# A minibinder against the bacterial UPF0225 protein EDD28_1540

The starting design is a 66-residue minibinder that rests its second helix, third helix and C-terminal tail against the bacterial UPF0225 protein EDD28_1540.

Target: MPDRPADERRPVDAHRPAADGQAKAKADPCPCRSRRPFDECCGPVLAGAATPPTAEALMRSRFTAYARGDVDHVLRTWHPRTRPADLVLDDDLAWVALQIVSATDGGPDGPVGTVHFRASYRSPTGRGVLEETSRFERVDGEWRYVDGDVR

Starting design: MIDLESLSDEELLRVAREFAEDPERYAEDAREIATLKNRILRELKRRGLKKAFYEKKPEKYAWLFR

Folding the sequences together gives this model.
């Protein structure tokens, strides 16, 4: 009974190297639900190492930014015509899932596009879904969020 | 643009909910909508009214805070 207690309850050094190394954050699925790892999906975009090739890719990166509280990415990717002077995120909302319902235009070569999505969240009073059709425009070769219609 | 600081708490909550349901009532274009959204969120937070807002939230209120 008292034989095996201490090894399992050591504080910080309880990190078992092999297991911890196998489950690194870069292997985690992307919050945007693309079925790709974060490090191969939204991660490079949020880090500024990659530019989204489509409006949908931008939308996914913006959802991931909201889920992670990355205000700078959200503001940087907002179209200059519609961008607010600052952005206040509600830290009481947890964005937990994204479903892309459809996209119209917004391909690698076009000037405009739309993305219809459902974003699931948790709030102080329960769960909810934001459903929006967002409009995107390309500015100097890069996709920008313009505005959207909430359904 | 509406002067949020002059509103009573009750009026602010009403405006916030009406804006969330029909932003065109209070703003003429997408930039004004985004700006007013941020001002409403900031004032609700300043007054400690976020919980009260959530208790009588309109459907789709999350867009107000994104």
């Amino acid at each position: 009974m008292p034989d095996r207690p201490a090894d399992e309850r050591r504080p910080v050094d309880a990190h078992r190297p092999a297991a911890d190394g196998q489950a690194k954050a870069k292997a985690d699925p992307c919050p945007c639900r693309s079925r790709r790892p974060f490090d191969e999906c939204c991660g490079p975009v949020l880090a500024g190492a990659a530019t989204p090739p489509t409006a949908e890719a931008l939308m996914r990166s913006r959802f991931t930014a909201y889920a992670r509280g990355d205000v700078d990415h959200v503001l940087r990717t907002w179209h200059p015509r519609t961008r607010p002077a600052d952005l206040v995120l509600d830290d009481d909302l947890a964005w937990v899932a994204l479903q892309i319902v459809s996209a119209t235009d917004g391909g690698p070569d076009g000037p405009v596009g739309t993305v219809h999505f459902r974003a699931s969240y948790r709030s102080p009073t329960g769960r909810g879904v934001l459903e929006e059709t967002s409009r995107f425009e390309r500015v100097d070769g890069e996709w920008r969020y313009v505005d959207g219609d909430v359904r | 643009m509406i002067d949020l600081e002059s509103l009573s708490d009750e009026e602010l909550l009403r405006v916030a909910r009406e804006f969330a349901e029909d932003p065109e009532r209070y703003a003429e274009d997408a930039r004004e909508i985004a700006t007013l959204k941020n001002r409403i969120l900031r004032e609700l937070k300043r007054r400690g009214l976020k919980k009260a807002f959530y208790e009588k939230k309109p459907e789709k209120y999350a867009w107000l805070f994104r």

The binder's second helix follows a target loop from Pro80 to Val88. Its third helix meets the target's acidic Asp90, Asp91 and Asp92, and its tail reaches a surface that includes target Tyr66, Tyr121 and Leu130. All structures and binding effects here are inferred by computation, not observed. Each mutant is compared with its parent, the best design so far.

## The second helix and the tail

What happens when binder Arg31 goes to Ile? Predicted affinity is about the same, and the parent stays. Arginine hydrogen-bonds to the backbone of target Pro80, Arg81 and Arg83, while isoleucine keeps only the packing against target Thr82. Those bonds seem to add little.

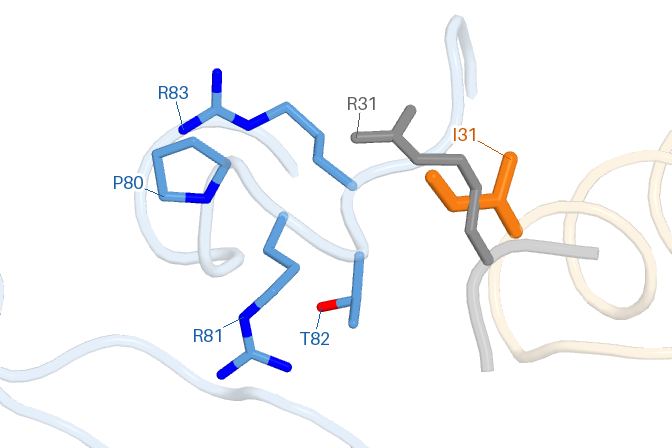
Arg31 to Ile, with the old side chain gray, the new one orange, and target Pro80 through Arg83 blue. Throughout, dashed lines are the polar contacts of just the one model drawn; the text counts only contacts that most of the models share.

How does binder Asn38 to Ser fare, further along this helix? It is predicted to bind better and becomes the parent. Serine keeps the hydrogen bond to the backbone of target Asp86 but gives up packing on target Leu87. A shorter polar side chain may fit more easily against the loop.

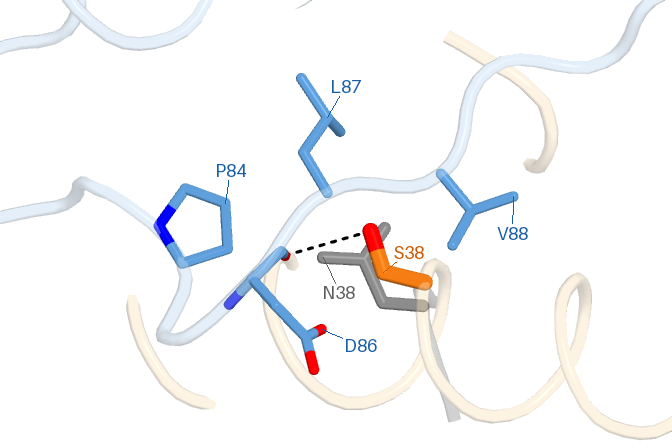
Asn38 to Ser, beside target Asp86, Leu87 and Val88.

What follows from binder Ala30 to Gly with Arg31 to Gln? Predicted binding is weaker, so neither swap is kept. Alanine rests on target Thr82 and Asp147, whereas glycine only grazes Thr82. Glutamine bonds to the target backbone at Arg83 instead of Pro80 and Arg81, and the binder shifts. Glycine may cost packing and helix stability, but its effect is not isolated.

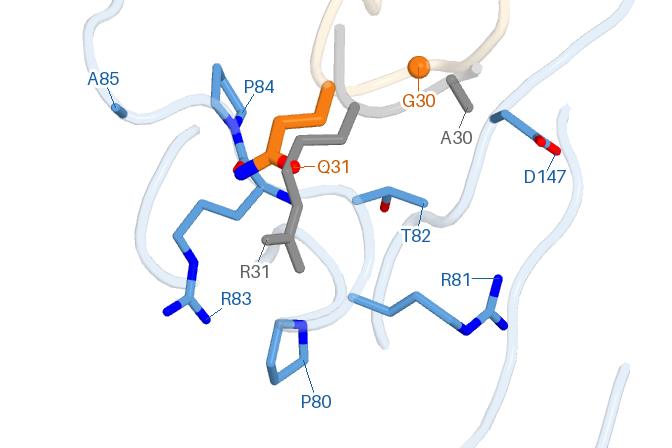
Ala30 to Gly and Arg31 to Gln, near target Thr82, Arg83 and Asp147.

In the binder's tail, what do Tyr61 to Phe and Trp63 to Phe do? The pair is predicted to be harmless but brings no clear gain, and the parent stays. Lacking a hydroxyl, Phe61 loses the bond to target Ser123, though it packs against target Leu93 and Tyr121. Phe63 loses tryptophan's contact with target Val150. Neither lost contact appears essential.

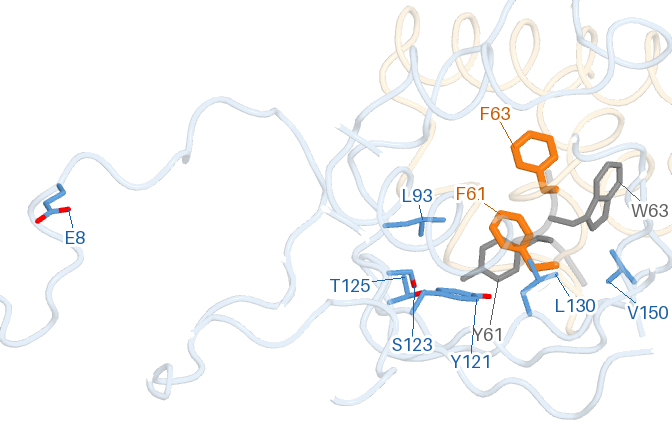
Tyr61 to Phe and Trp63 to Phe, with target Leu93, Tyr121, Ser123 and Val150.

What about binder Ser38 to Arg? Predicted affinity is far lower, and serine stays. Serine bonds to the backbone of target Asp86, but the mutant cannot be placed reliably on the target. Arginine is plausibly too long for this close approach.

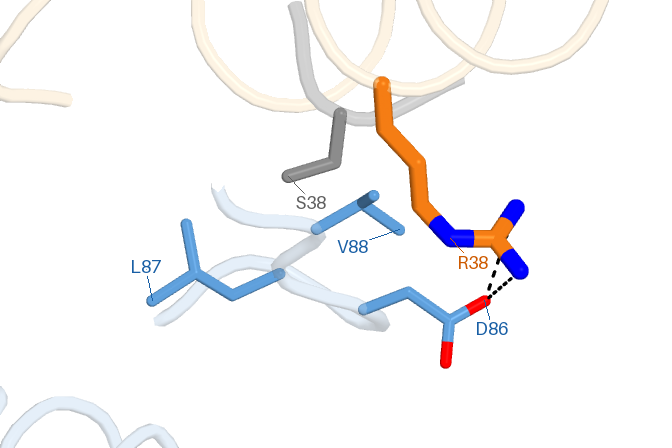
Ser38 to Arg, with target Asp86, Leu87 and Val88.

## The acidic stretch

How does binder Lys45 to Tyr fare in the second helix? It is predicted to bind worse and is dropped. Tyrosine keeps lysine's contact with target Val88 and adds packing and a hydrogen bond to target Asp90, while binder Leu41 loses its contact with that aspartate. Removing a positive charge beside an acidic patch may outweigh the additions.

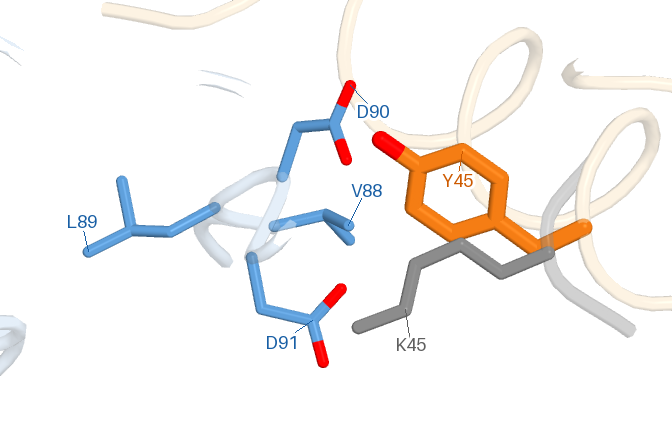
Lys45 to Tyr, beside target Val88, Asp90 and Asp91.

What does binder Lys50 to Arg do in the third helix? The swap is predicted to be harmful, so lysine stays. Lysine forms salt bridges with target Asp90, Asp91 and Asp92, and arginine misses Asp91. The charge is unchanged, which suggests that lysine's compact tip fits this cluster better.

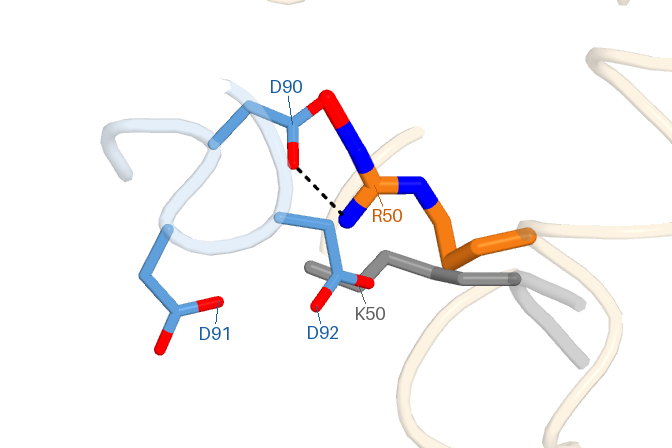
Lys50 to Arg, with target Asp90, Asp91 and Asp92.

## The tail's tip and the middle of the second helix

What comes of binder Arg66 to Met? Predicted binding is essentially unchanged, and the parent stays. The salt bridge to target Glu132 and the hydrogen bond to target Tyr145 disappear. Methionine still lies against target Tyr66 and Leu130 and also reaches Trp95, so nonpolar packing may offset the polar losses.

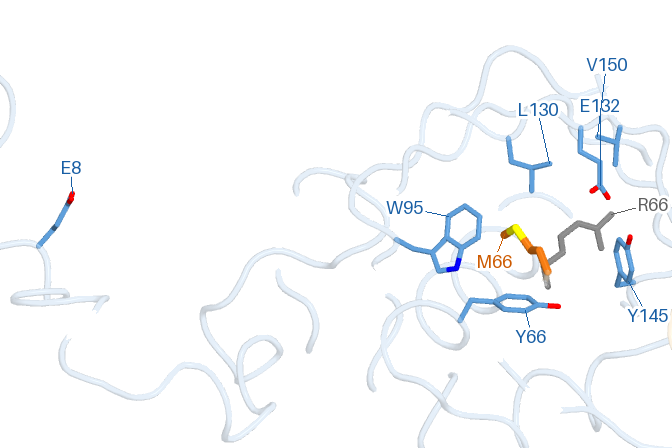
Arg66 to Met, among target Tyr66, Trp95, Leu130, Glu132 and Tyr145.

How does binder Thr35 to Val turn out? Predicted binding is far weaker, and the swap is dropped. Threonine hydrogen-bonds to the backbone of target Ala85, whereas the mutant has no dependable bound arrangement. Valine is nearly the same shape, with a methyl replacing the hydroxyl, so that hydroxyl probably matters greatly.

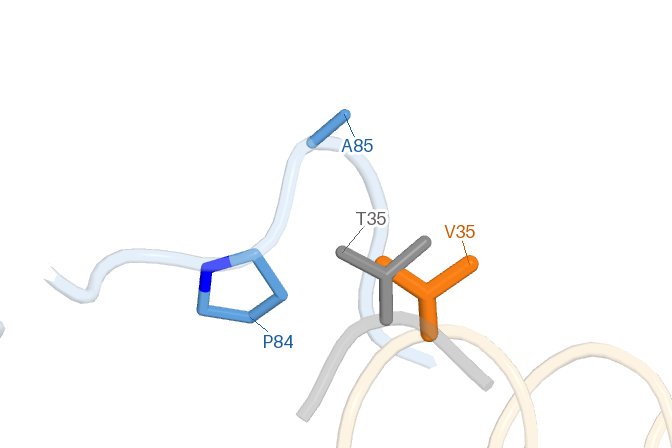
Thr35 to Val, beside target Pro84 and Ala85.

And binder Thr35 to Tyr? It is predicted to bind far worse, so threonine stays. The bond to target Ala85 is lost, the ring only brushes target Pro84 and Asp86, and the binder moves. Apparently the hydroxyl must sit close to the helix to be useful.

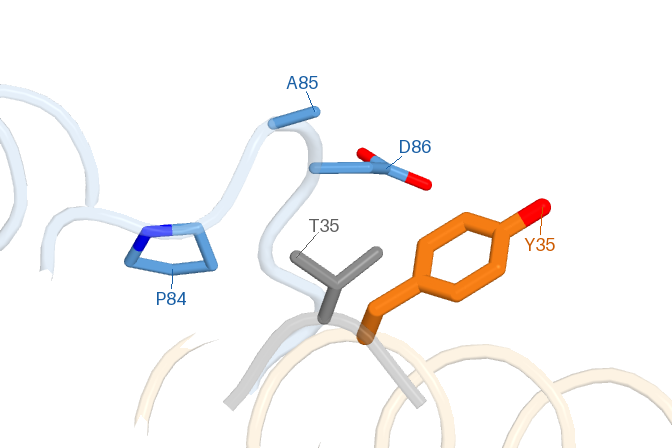
Thr35 to Tyr, with target Pro84, Ala85 and Asp86.

What results from binder Arg31 to Lys with Ser38 to Asn? Predicted affinity is lower, and the parent stays. Lysine loses arginine's bonds to the backbone of target Pro80 and Arg81. Asparagine adds hydrogen bonds with target Asp86 and Val88, but binder Lys50 loses its bridge to target Asp91. The result fits the earlier preference for serine, although either swap could contribute.

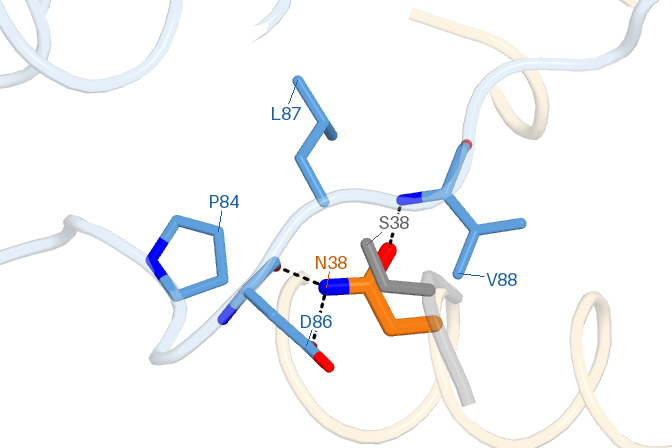
Ser38 to Asn, near target Asp86, Leu87 and Val88.

Back in the tail, what does binder Leu64 to Asn do? Predicted binding is stronger, making this the parent. Neither residue touches the target steadily, so direct contacts do not explain the gain. The binder settles differently: its Ser38 gains packing on target Val88, its Lys45 a salt bridge to target Asp91, and its Tyr54 contact with target Ser123, while some other contacts lapse.

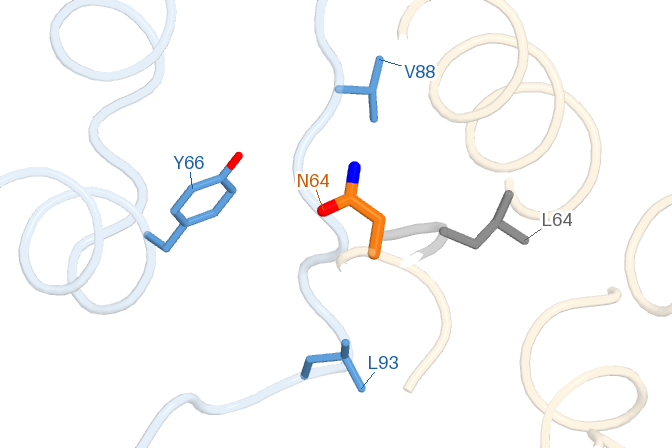
Leu64 to Asn, with target Tyr66, Val88 and Leu93.

How does binder Ser38 to Tyr fare? It is predicted to be very harmful and is discarded. In this parent, serine bonds to the backbone of target Asp86 and Val88. Tyrosine trades those bonds for one to target Tyr66 and wider packing that takes in target Trp78 and Pro84. Extra surface seems a poor substitute for close backbone bonding.

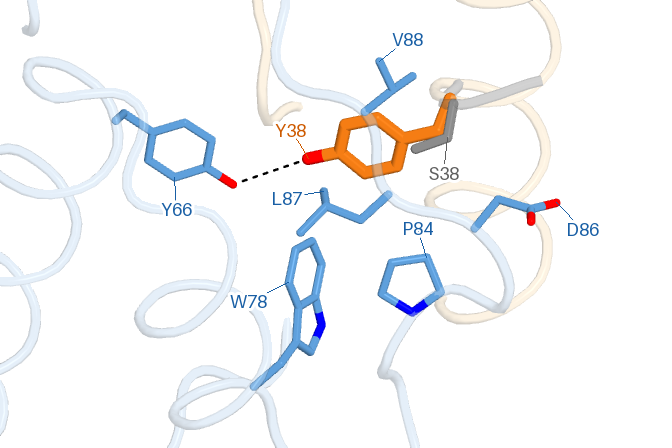
Ser38 to Tyr, among target Tyr66, Trp78, Pro84, Asp86 and Val88.

## The aromatic surface and the neighbouring loop

What happens with binder Arg66 to Leu? Predicted affinity is higher, and the swap is carried forward. Arginine has no stable target contact in this parent, while leucine nestles against target Met59, Tyr66, Trp95, Phe117 and Leu130. Burying a nonpolar side chain there probably explains the gain. Methionine made little difference earlier, but it reached less of this patch and had a different parent.

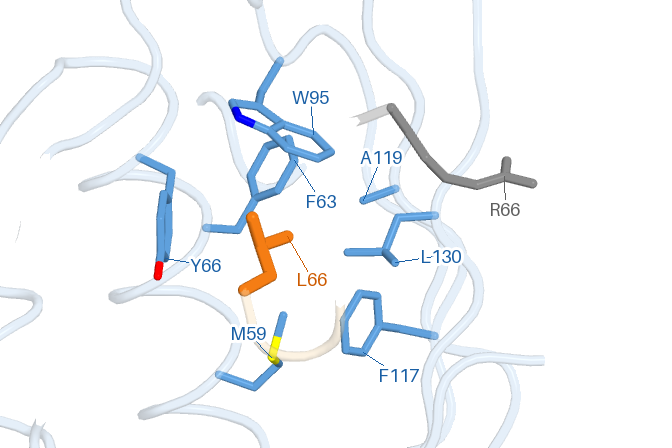
Arg66 to Leu, with the old binder overlaid on the new pose, near target Met59, Tyr66, Trp95, Phe117 and Leu130.

What about binder Leu66 to Tyr? The mutant is predicted to bind worse, so leucine stays. Leucine's packing vanishes, and the new residue only makes a hydrogen bond from its backbone to target Tyr66. The ring may be too large or too polar for the patch.

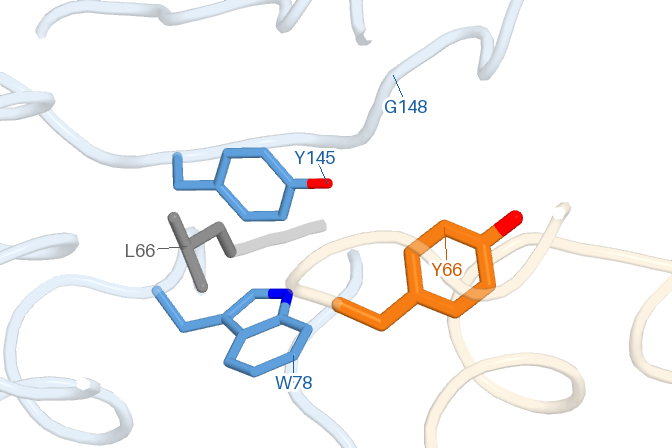
Leu66 to Tyr, with the old binder overlaid on the new pose, near target Trp78, Tyr145 and Gly148.

What do binder Arg31 to Lys and Tyr61 to Ala do together? They are predicted to be helpful, and both are kept. Lysine retains contact with target Thr82 but not Arg83. Tyr61 only skims target Tyr121 and Val150, and alanine skims just Val150, while binder Asn64 gains a hydrogen bond to target Tyr121. Removing the ring may make room for that bond, but neither swap can be credited alone.

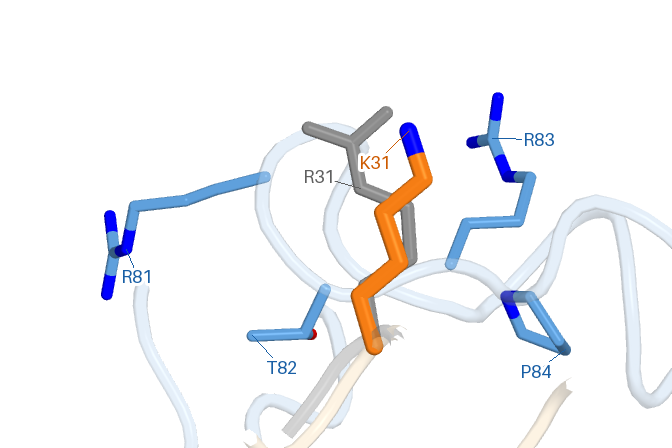
Arg31 to Lys, beside target Arg81 through Pro84.

How does binder Ser38 to Ala with Phe65 to Ile turn out? Predicted binding is far weaker, and the parent stays. Alanine touches the loop but cannot make serine's bonds to the backbone of target Asp86 and Val88, and binder Thr35 loses its bond to target Ala85. Isoleucine packs against target Tyr145, with a backbone bond to target Tyr66, whereas phenylalanine rests on target Trp78. The lost loop bonds are a plausible cause, though the swaps are not separated.

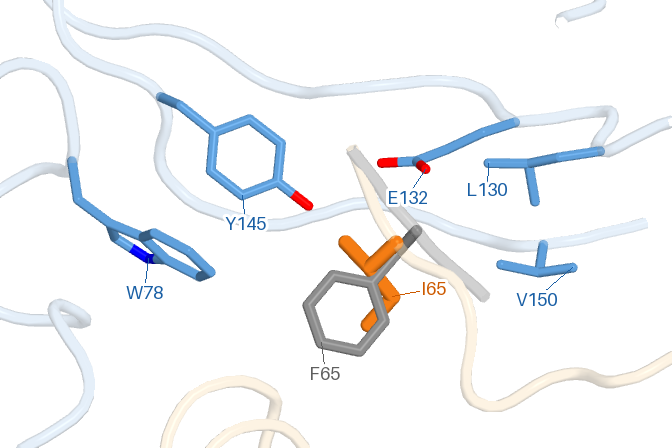
Phe65 to Ile, with target Trp78, Leu130 and Tyr145.

## The whole interface

The best design carries Arg31 to Lys, Asn38 to Ser, Tyr61 to Ala, Leu64 to Asn and Arg66 to Leu. It is predicted to bind far better than the start.

Its sequence: MIDLESLSDEELLRVAREFAEDPERYAEDAKEIATLKSRILRELKRRGLKKAFYEKKPEKAAWNFL

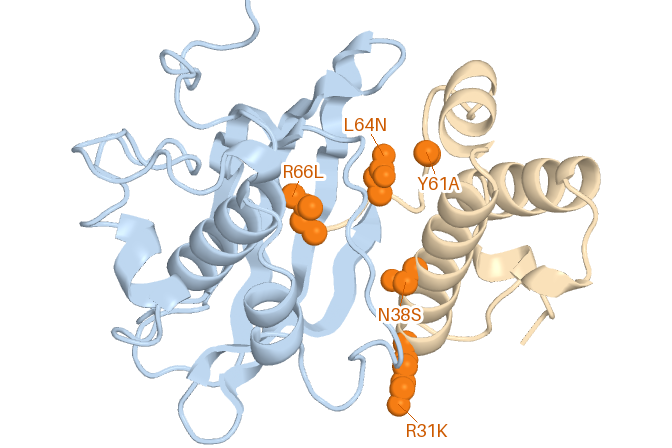
The final complex, with the target pale blue, the binder pale orange, and side chains that differ from the start as orange spheres.

The predictions favor small hydroxyl side chains at binder positions 35 and 38, where threonine and serine bond to the target backbone at Ala85, Asp86 and Val88. They favor lysines at binder positions 45 and 50, facing the target's aspartates, and leucine at position 66 for the nonpolar patch around target Trp95 and Phe117. Binder positions 31, 61 and 63 appear more tolerant, and asparagine is preferred to leucine at 64.

The predictions argue against bulk or loss of the hydroxyl at binder positions 35 and 38, tyrosine at 45 or 66, and arginine at 50. Against this target, a short side chain that reaches the loop's backbone appears to be worth more than a large one that touches more surface.